The starting design was a 68-residue minibinder that lay against its target, a DUF7079 domain-containing protein from Chryseobacterium, through an N-terminal loop and two helices.

Target sequence: MGEESLENRKQVWVALSELYLDTELQESDFTYMAKILFESSFTFDEIKRIDQYEVFPVLFSNLLSPAGEWAGFNEPILVKNIMKWIETRSKLDIFAVKCIYLFYGKINRSYWKRIEEIYNQIDGESHR

Starting binder sequence: QRRRRPPSDMSPAQRERRRERLEAAEELEELAVSILERTGNPELAELVRKLFSEGNVWKAIKIVALAA

Structure prediction before any mutation:
């Protein structure tokens, strides 16, 4: 994975972080996110794996806090925390992620549906 | 350009889903603490309460899994 691909991955992390803000996302948020995700050149399946194994473990607790962040995460701190997680996670950590994600992955199902619809629209337009 | 809204500005449907999510989180914390207290780990139970208060739910859950 080259330097461009790592920078694209960081942009994916920042875009996906919006799923974990204590706010109600709107159509403009879904459009913005889908554009960034499409421009990353990752497939949608790859993006979902990045969410589950890289973003979710770092940020899901924000959705469990009554005083969680809602305006936006600090991007340099977010990137640093995700990179630290990736560097230090164990096989036990990954197993726990799989188990907990089955329980919490449903929280953002409607948001994911809308994001995927827009992503696929952009993808369809790019092949014309 | 995109304006984010504080929790107080959510639609009624979203506020109810948020309330349910927060109640489930409180139940998860109490379950975790109960398990540690019942298995003779009251100092770990206190640590878990602190971790939940700091938003470090992931580490708290791992402590329960390893202690149980």
């Amino acid at each position: 994975m080259g330097e461009e691909s790592l920078e694209n991955r960081k942009q994916v992390w920042v875009a996906l972080s919006e799923l974990y803000l204590d706010t109600e996302l709107q159509e403009s948020d879904f459009t913005y996110m889908a554009k960034i995700l499409f421009e990353s050149s990752f497939t949608f399946d790859e993006i979902k794996r990045i969410d589950q194994y890289e973003v979710f473990p770092v940020l899901f607790s924000n959705l469990l806090s009554p005083a969680g962040e809602w305006a936006g995460f600090n991007e340099p701190i977010l990137v640093k925390n995700i990179m630290k997680w990736i560097e230090t996670r164990s096989k036990l950590d990954i197993f726990a992620v799989k188990c907990i994600y089955l329980f919490y992955g449903k929280i953002n199902r409607s948001y994911w549906k809308r994001i995927e619809e827009i992503y696929n629209q952009i993808d369809g337009e790019s092949h014309r | 350009q995109r304006r984010r809204r504080p929790p107080s500005d959510m639609s009624p449907a979203q506020r109810e889903r948020r309330r349910e999510r927060l109640e489930a989180a409180e139940e998860l914390e109490e379950l975790a603490v109960s398990i540690l207290e019942r298995t003779g780990n009251p100092e770990l139970a206190e640590l878990v309460r602190k971790l939940f208060s700091e938003g470090n739910v992931w580490k708290a859950i791992k402590i329960v899994a390893l202690a149980a």

All structures and binding effects described here were computed, not observed in experiments.

The binder's arginine-rich loop formed salt bridges with target Glu18 and Asp29 and rested on Trp70. Helix 1 ran past target Asp22, Leu63, Leu64, Tyr104 and Ile107. Helix 3 covered a hydrophobic patch that included target Phe60, Trp85 and Ile100, with a salt bridge to Asp93 alongside. Each design below was made from, and compared with, the best one so far, called the baseline.

## Design 1: Arg5 to Gln, Pro6 to Phe

In the binder's loop, Arg5 made a backbone hydrogen bond to target Thr23, and Pro6 lay against target Trp70. The pair of edits was predicted to be neutral and was not kept. Gln5 lost the hydrogen bond, while Phe6 preserved the tryptophan contact, suggesting that either ring could supply the nonpolar surface there.

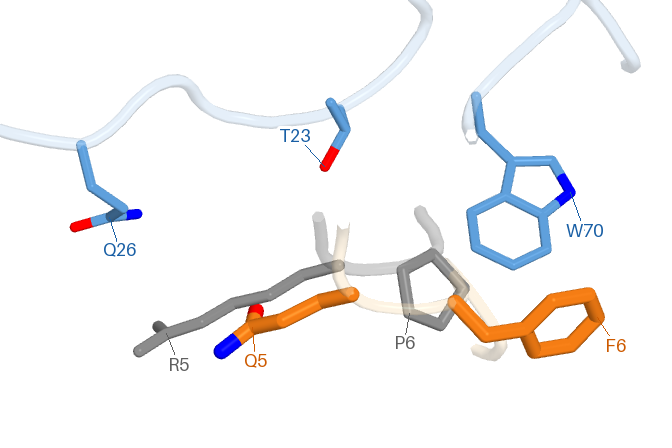
Arg5 to Gln and Pro6 to Phe, with old side chains in gray, new ones in orange, and target Thr23, Gln26 and Trp70 in blue. Here and below, any dashes link polar atoms that lie close in one sampled model; the description keeps to bonds found in a majority of the models.

## Design 2: Arg5 to Glu, Val57 to Thr

This design reversed the charge beside target Thr23 and added a hydroxyl in helix 3, where Val57 touched target Phe60, Ser61 and Leu64. It ranked level with the baseline, which stayed. Glu5 only grazed target Trp70, and Thr57 met Phe60 and Ile100. Threonine's valine-like shape may explain its tolerance.

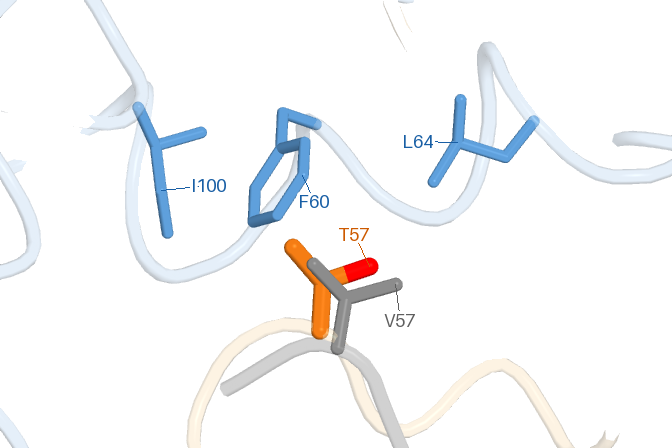
Val57 to Thr near target Phe60, Leu64 and Ile100, with the old binder overlaid on the new pose.

## Design 3: Val57 to Glu

The same valine, beside target Phe60, Ser61 and Leu64, became an acid. The predicted effect was neutral, and the edit was dropped. Glu57 kept the serine and leucine contacts but left Phe60. The site was perhaps open enough to solvent to accommodate a charge.

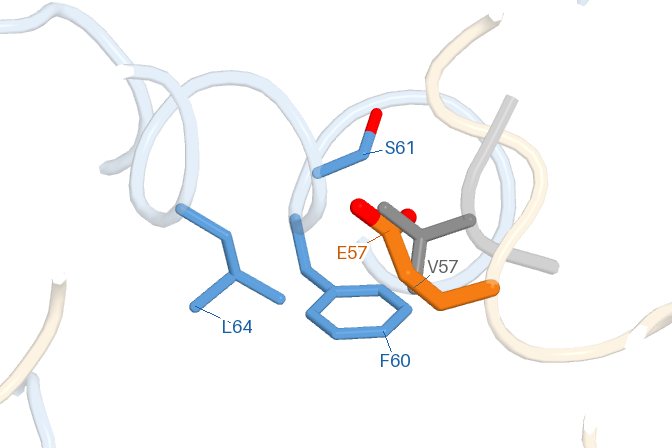
Val57 to Glu beside target Phe60, Ser61 and Leu64.

## Design 4: Arg18 to Tyr

Arg18, in helix 1, formed a salt bridge with target Asp22 and a hydrogen bond to the backbone of target Pro66. With tyrosine the design ranked higher and became the baseline. Tyr18 itself made no stable target contact, but binder Arg17 now reached target Asn108 and Tyr111, and binder Ala24 met Tyr104. Helix 1 may have settled more favorably, although similar contacts appeared in the neutral Designs 1 and 2, so they did not fully explain the gain.

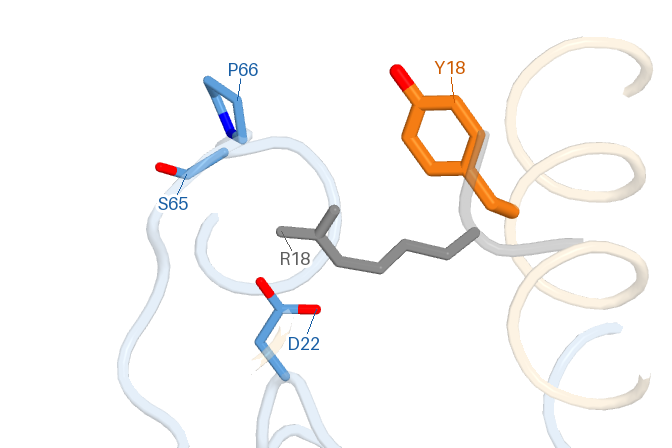
Arg18 to Tyr with target Asp22, Ser65 and Pro66.

## Design 5: Arg5 to Met, Lys62 to Arg

Arg5 bonded through its backbone to target Thr23, while Lys62, in helix 3, touched target Leu92 and paired with Asp93. These edits were predicted to be strongly deleterious. The backbone bond and salt bridge both survived, but Arg62 lost Leu92. Its broad guanidinium group may have fitted less well than lysine's small amine, though this hardly accounted for so large a drop, and neither edit was tested alone.

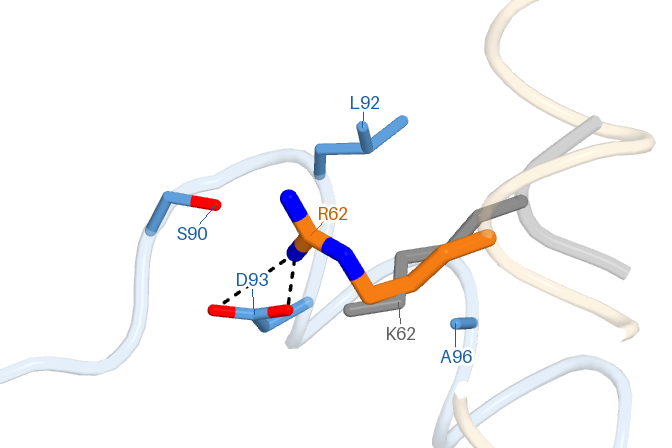
Lys62 to Arg near target Leu92, Asp93 and Ala96.

## Design 6: Ser11 to Ile, Leu28 to Phe

The loop's Ser11 hydrogen-bonded to target Glu24, and Leu28, in helix 1, sat among target Ile100, Phe103 and Tyr104. The design ranked far lower, and the binder could not be placed reliably on the target. Isoleucine lacks serine's hydroxyl, and phenylalanine may have crowded a site suited to leucine; either could have been responsible.

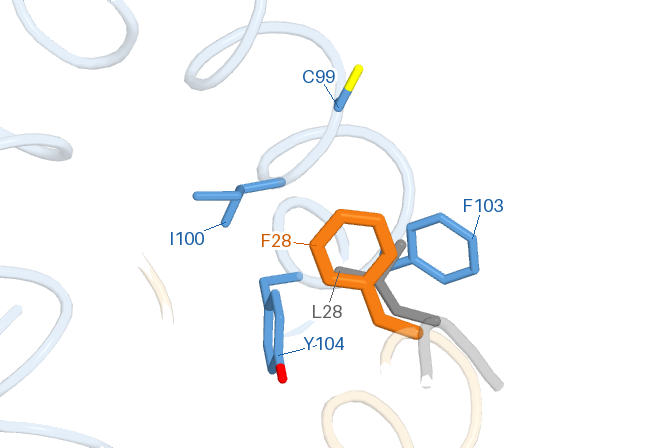
Leu28 to Phe among target Ile100, Phe103 and Tyr104.

## Design 7: Pro7 to Lys, Gln14 to Lys

Pro7 rested on target Asp22 and Trp70, and Gln14, early in helix 1, on target Glu24. Introducing the two lysines was predicted to be deleterious. Both formed salt bridges with target Asp22, while binder Arg2 lost its bridge to Asp29. Exposed ion pairs often yield little net energy, and these two may have competed for one carboxylate.

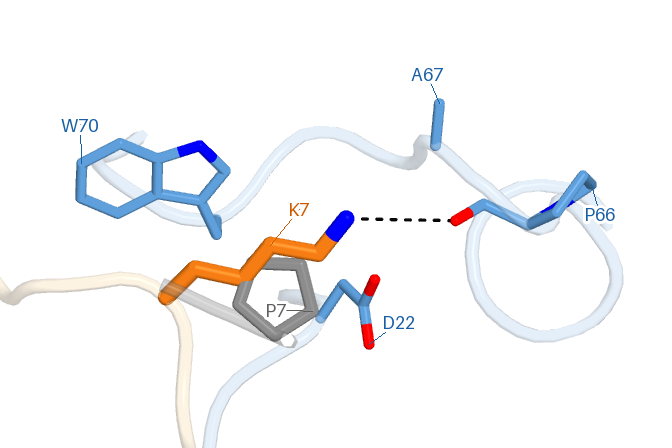
Pro7 to Lys beside target Asp22, Pro66 and Trp70.

## Design 8: Arg21 to Pro

Arg21 lay against target Leu63 and Ile107 and hydrogen-bonded to the Leu63 backbone. The proline design ranked lower. Only the Ile107 contact remained. Proline cannot match arginine's reach or donate its hydrogen bond, and it probably also strained helix 1.

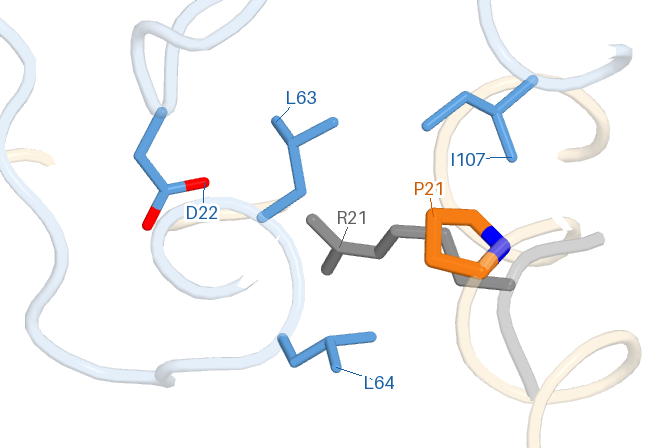
Arg21 to Pro with target Asp22, Leu63 and Ile107.

## Design 9: Pro7 to Leu

Leucine replaced the loop proline that touched target Asp22 and Trp70. The ranking was essentially unchanged, so proline stayed. Leu7 kept Asp22 and exchanged Trp70 for target Thr23, apparently an even trade.

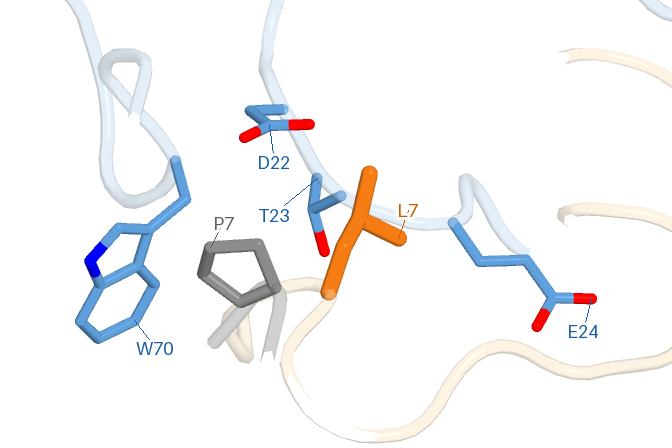
Pro7 to Leu near target Asp22, Thr23 and Trp70.

## Design 10: Ala13 to His, Ala25 to His

In helix 1, Ala13 scarcely reached target Glu24, while Ala25 touched target Tyr104 and bonded to it through the binder backbone. Together the edits were predicted to be beneficial, and both were carried forward. His13 lay against target Glu24 and Tyr111, and His25 hydrogen-bonded to Tyr104 through its side chain. The larger, polar rings plausibly spanned gaps that alanine left open, but their separate contributions were unresolved.

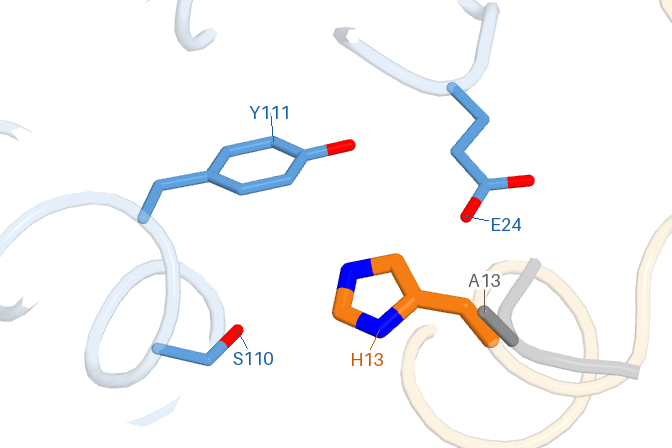
Ala13 to His beside target Glu24, Ser110 and Tyr111.

## Design 11: Glu20 to Ala, Leu31 to Ala

Two helix 1 side chains were shortened: Glu20, which brushed target Lys106 and Ile107, and Leu31, which leaned on target Phe103. The result ranked higher and became the baseline. Ala20 settled against Ile107, whereas Ala31 nearly lost Phe103. A helix-favoring methyl group may have suited the isoleucine better than a carboxylate did, though the gain could have come from either edit.

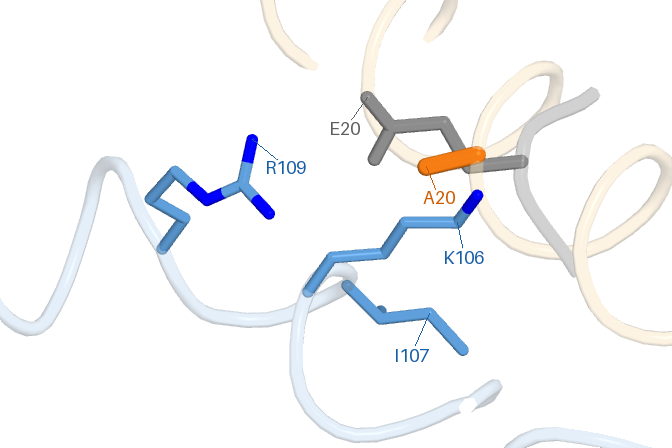
Glu20 to Ala with target Lys106, Ile107 and Arg109.

## Design 12: Ala20 to Gly

This edit removed the methyl group that touched target Ile107. It was predicted to be deleterious. Gly20 made only glancing contact, and binder His13 lost its hold on target Ser110 and Tyr111. Reduced nonpolar contact and a more flexible helix were both likely contributors.

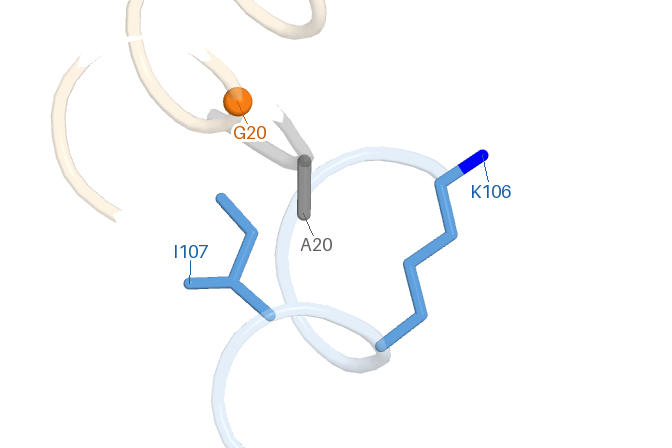
Ala20 to Gly near target Lys106 and Ile107.

## Design 13: Pro6 to Asn, Trp58 to Leu

Pro6 lay on target Trp70, and Trp58, in helix 3, spread across target Pro57, Ala96, Val97 and Ile100. This design ranked higher, and both edits entered the baseline. Asn6 had no lasting target contact, while Leu58 fitted against target Trp85 and Ile100. Binder Val57 gained target Phe60 and binder Arg21 paired with Asp22, although binder Arg2 let go of Asp29. The smaller leucine may have let helix 3 seat better, but the loop edit could also have mattered.

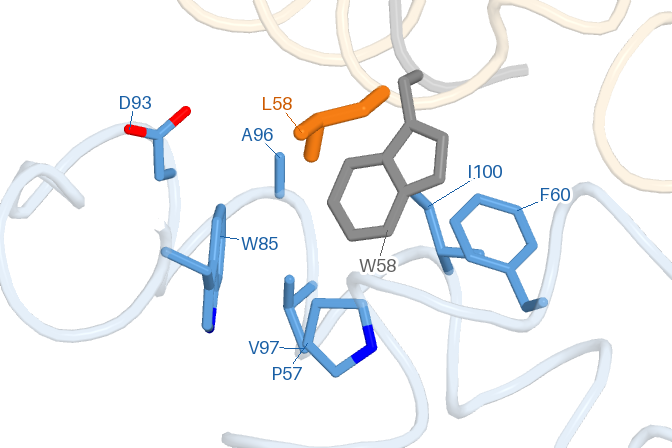
Trp58 to Leu among target Pro57, Phe60, Trp85, Ala96, Val97 and Ile100.

## Design 14: Arg4 to Pro

By this stage Arg4 only skimmed target Trp70 and Ala71. Proline was predicted to be neutral and was not adopted. Pro4 found no consistent partner, which suggested that this end of the loop was contributing little.

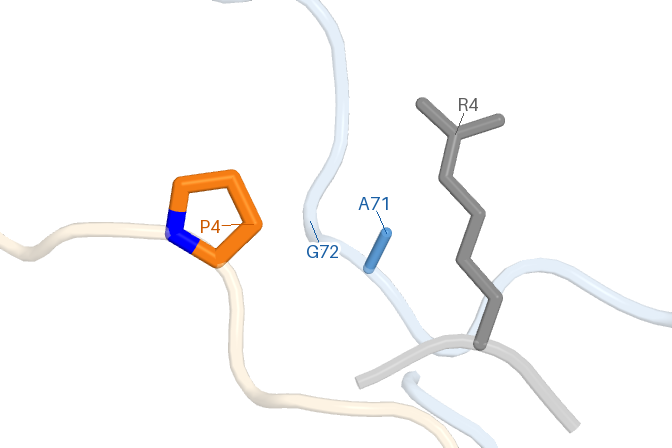
Arg4 to Pro near target Ala71 and Gly72, with the old binder overlaid on the new pose.

## Design 15: Ala24 to Tyr, Glu27 to Leu

On helix 1, Ala24 faced target Tyr104, while Glu27 touched target Phe103 and formed a salt bridge with Lys106. The design ranked far below the baseline. Tyr24 contacted target Phe103, Tyr104 and Ile107, and Leu27 kept Phe103 but could not pair with the lysine. Despite the added contacts, tyrosine may have been too bulky for a close approach, or the lost charge pair may have been costly.

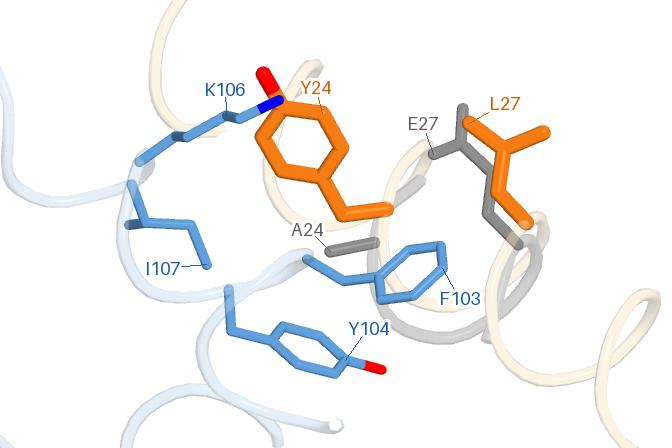
Ala24 to Tyr and Glu27 to Leu against target Phe103, Tyr104, Lys106 and Ile107.

## Design 16: Lys62 to His

Lys62 lay along target Leu92 and Asp93, forming a salt bridge with the latter. Histidine was predicted to be deleterious. It touched both residues, but a hydrogen bond replaced the salt bridge. A shorter, mostly uncharged side chain was probably a poorer partner for the aspartate, although Design 5 suggested that charge alone might not suffice.

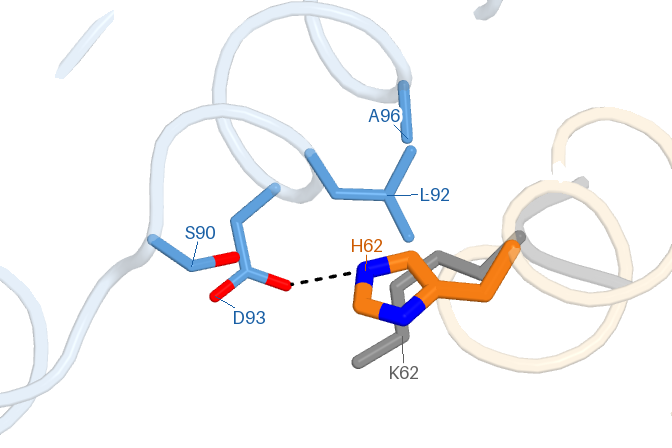
Lys62 to His beside target Leu92, Asp93 and Ala96.

## Design 17: Arg5 to Glu, Ile61 to Tyr

Arg5 now had only marginal contact with target Trp70, whereas Ile61, in helix 3, sat on target Ala96 and Ile100. The combination ranked much lower. Glu5 stayed peripheral, Tyr61 added target Cys99, and binder His25 lost its hydrogen bond to Tyr104. Since Glu5 was tolerated in Design 2, crowding by tyrosine was the likelier cause, though that comparison involved a different baseline and partner edit.

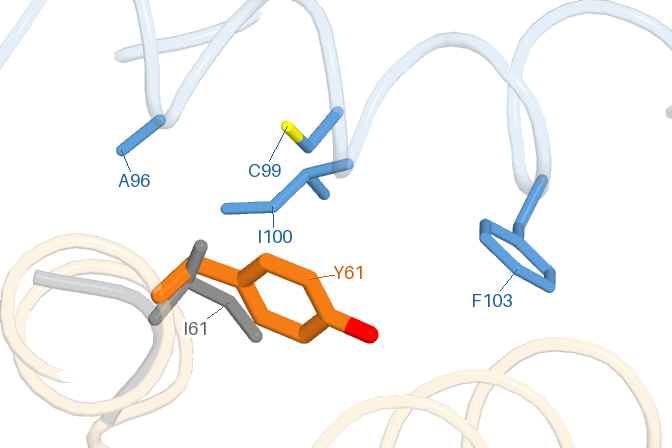
Ile61 to Tyr with target Ala96, Cys99, Ile100 and Phe103.

## Design 18: Arg17 to Tyr, Leu28 to Trp

Arg17 hydrogen-bonded to target Asn108 and the Ile107 backbone and lay against Tyr111. Leu28 nestled among target Ile100, Phe103 and Tyr104. Replacing both was predicted to be strongly deleterious, and no dependable binding arrangement emerged. As in Design 6, an aromatic residue at position 28 may have overfilled the site, but losing the arginine's hydrogen bonds was also a plausible cause.

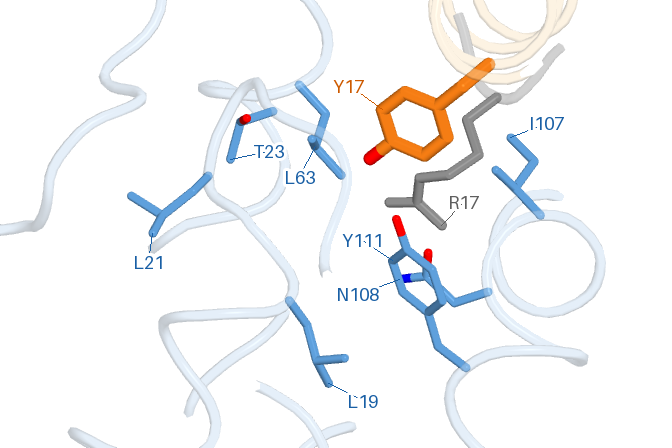
Arg17 to Tyr near target Ile107, Asn108 and Tyr111.

## The final design and the target's preferences

Design 13 was the best overall, ranking far higher than the start with a confidently predicted interface. It carried Pro6 to Asn, Ala13 to His, Arg18 to Tyr, Glu20 to Ala, Ala25 to His, Leu31 to Ala and Trp58 to Leu.

Final binder sequence: QRRRRNPSDMSPHQRERYRARLEAHEELEEAAVSILERTGNPELAELVRKLFSEGNVLKAIKIVALAA

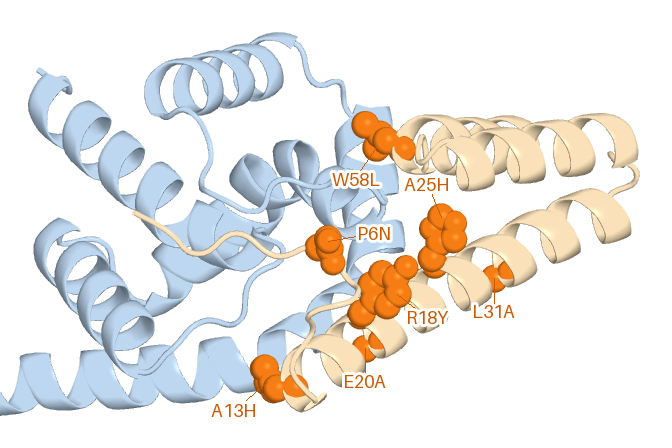
The final complex, with the target in pale blue, the binder in pale orange and side chains that differ from the start as orange spheres.

The predictions favored a core of medium-sized aliphatic side chains around target Ile100, supplied by binder Leu28, Leu58 and Ile61. Neighboring position 57 was more permissive, accepting threonine or glutamate. Alanines at binder positions 20 and 24 suited the close approach to target Ile107 and Tyr104.

Around that core, the favored designs placed polar side chains that also offered packing surface. Binder Arg17 engaged target Asn108 and Tyr111, and histidines 13 and 25, introduced together, met target Tyr111 and Tyr104. Binder Arg21, Glu27 and Lys62 paired with target Asp22, Lys106 and Asp93, respectively, each while touching a hydrophobic neighbor. Salt bridges were not favored everywhere: position 18 ranked higher with a tyrosine that made none, and adding lysines at 7 and 14 ranked lower. Loop positions 4 to 7 otherwise tolerated several substitutions.

The predictions argued against glycine at binder position 20, proline at 21 and histidine at 62, each tested alone. They also argued against aromatic residues at 24, 28 and 61: although these were tried only alongside other edits, every design containing one ranked far lower.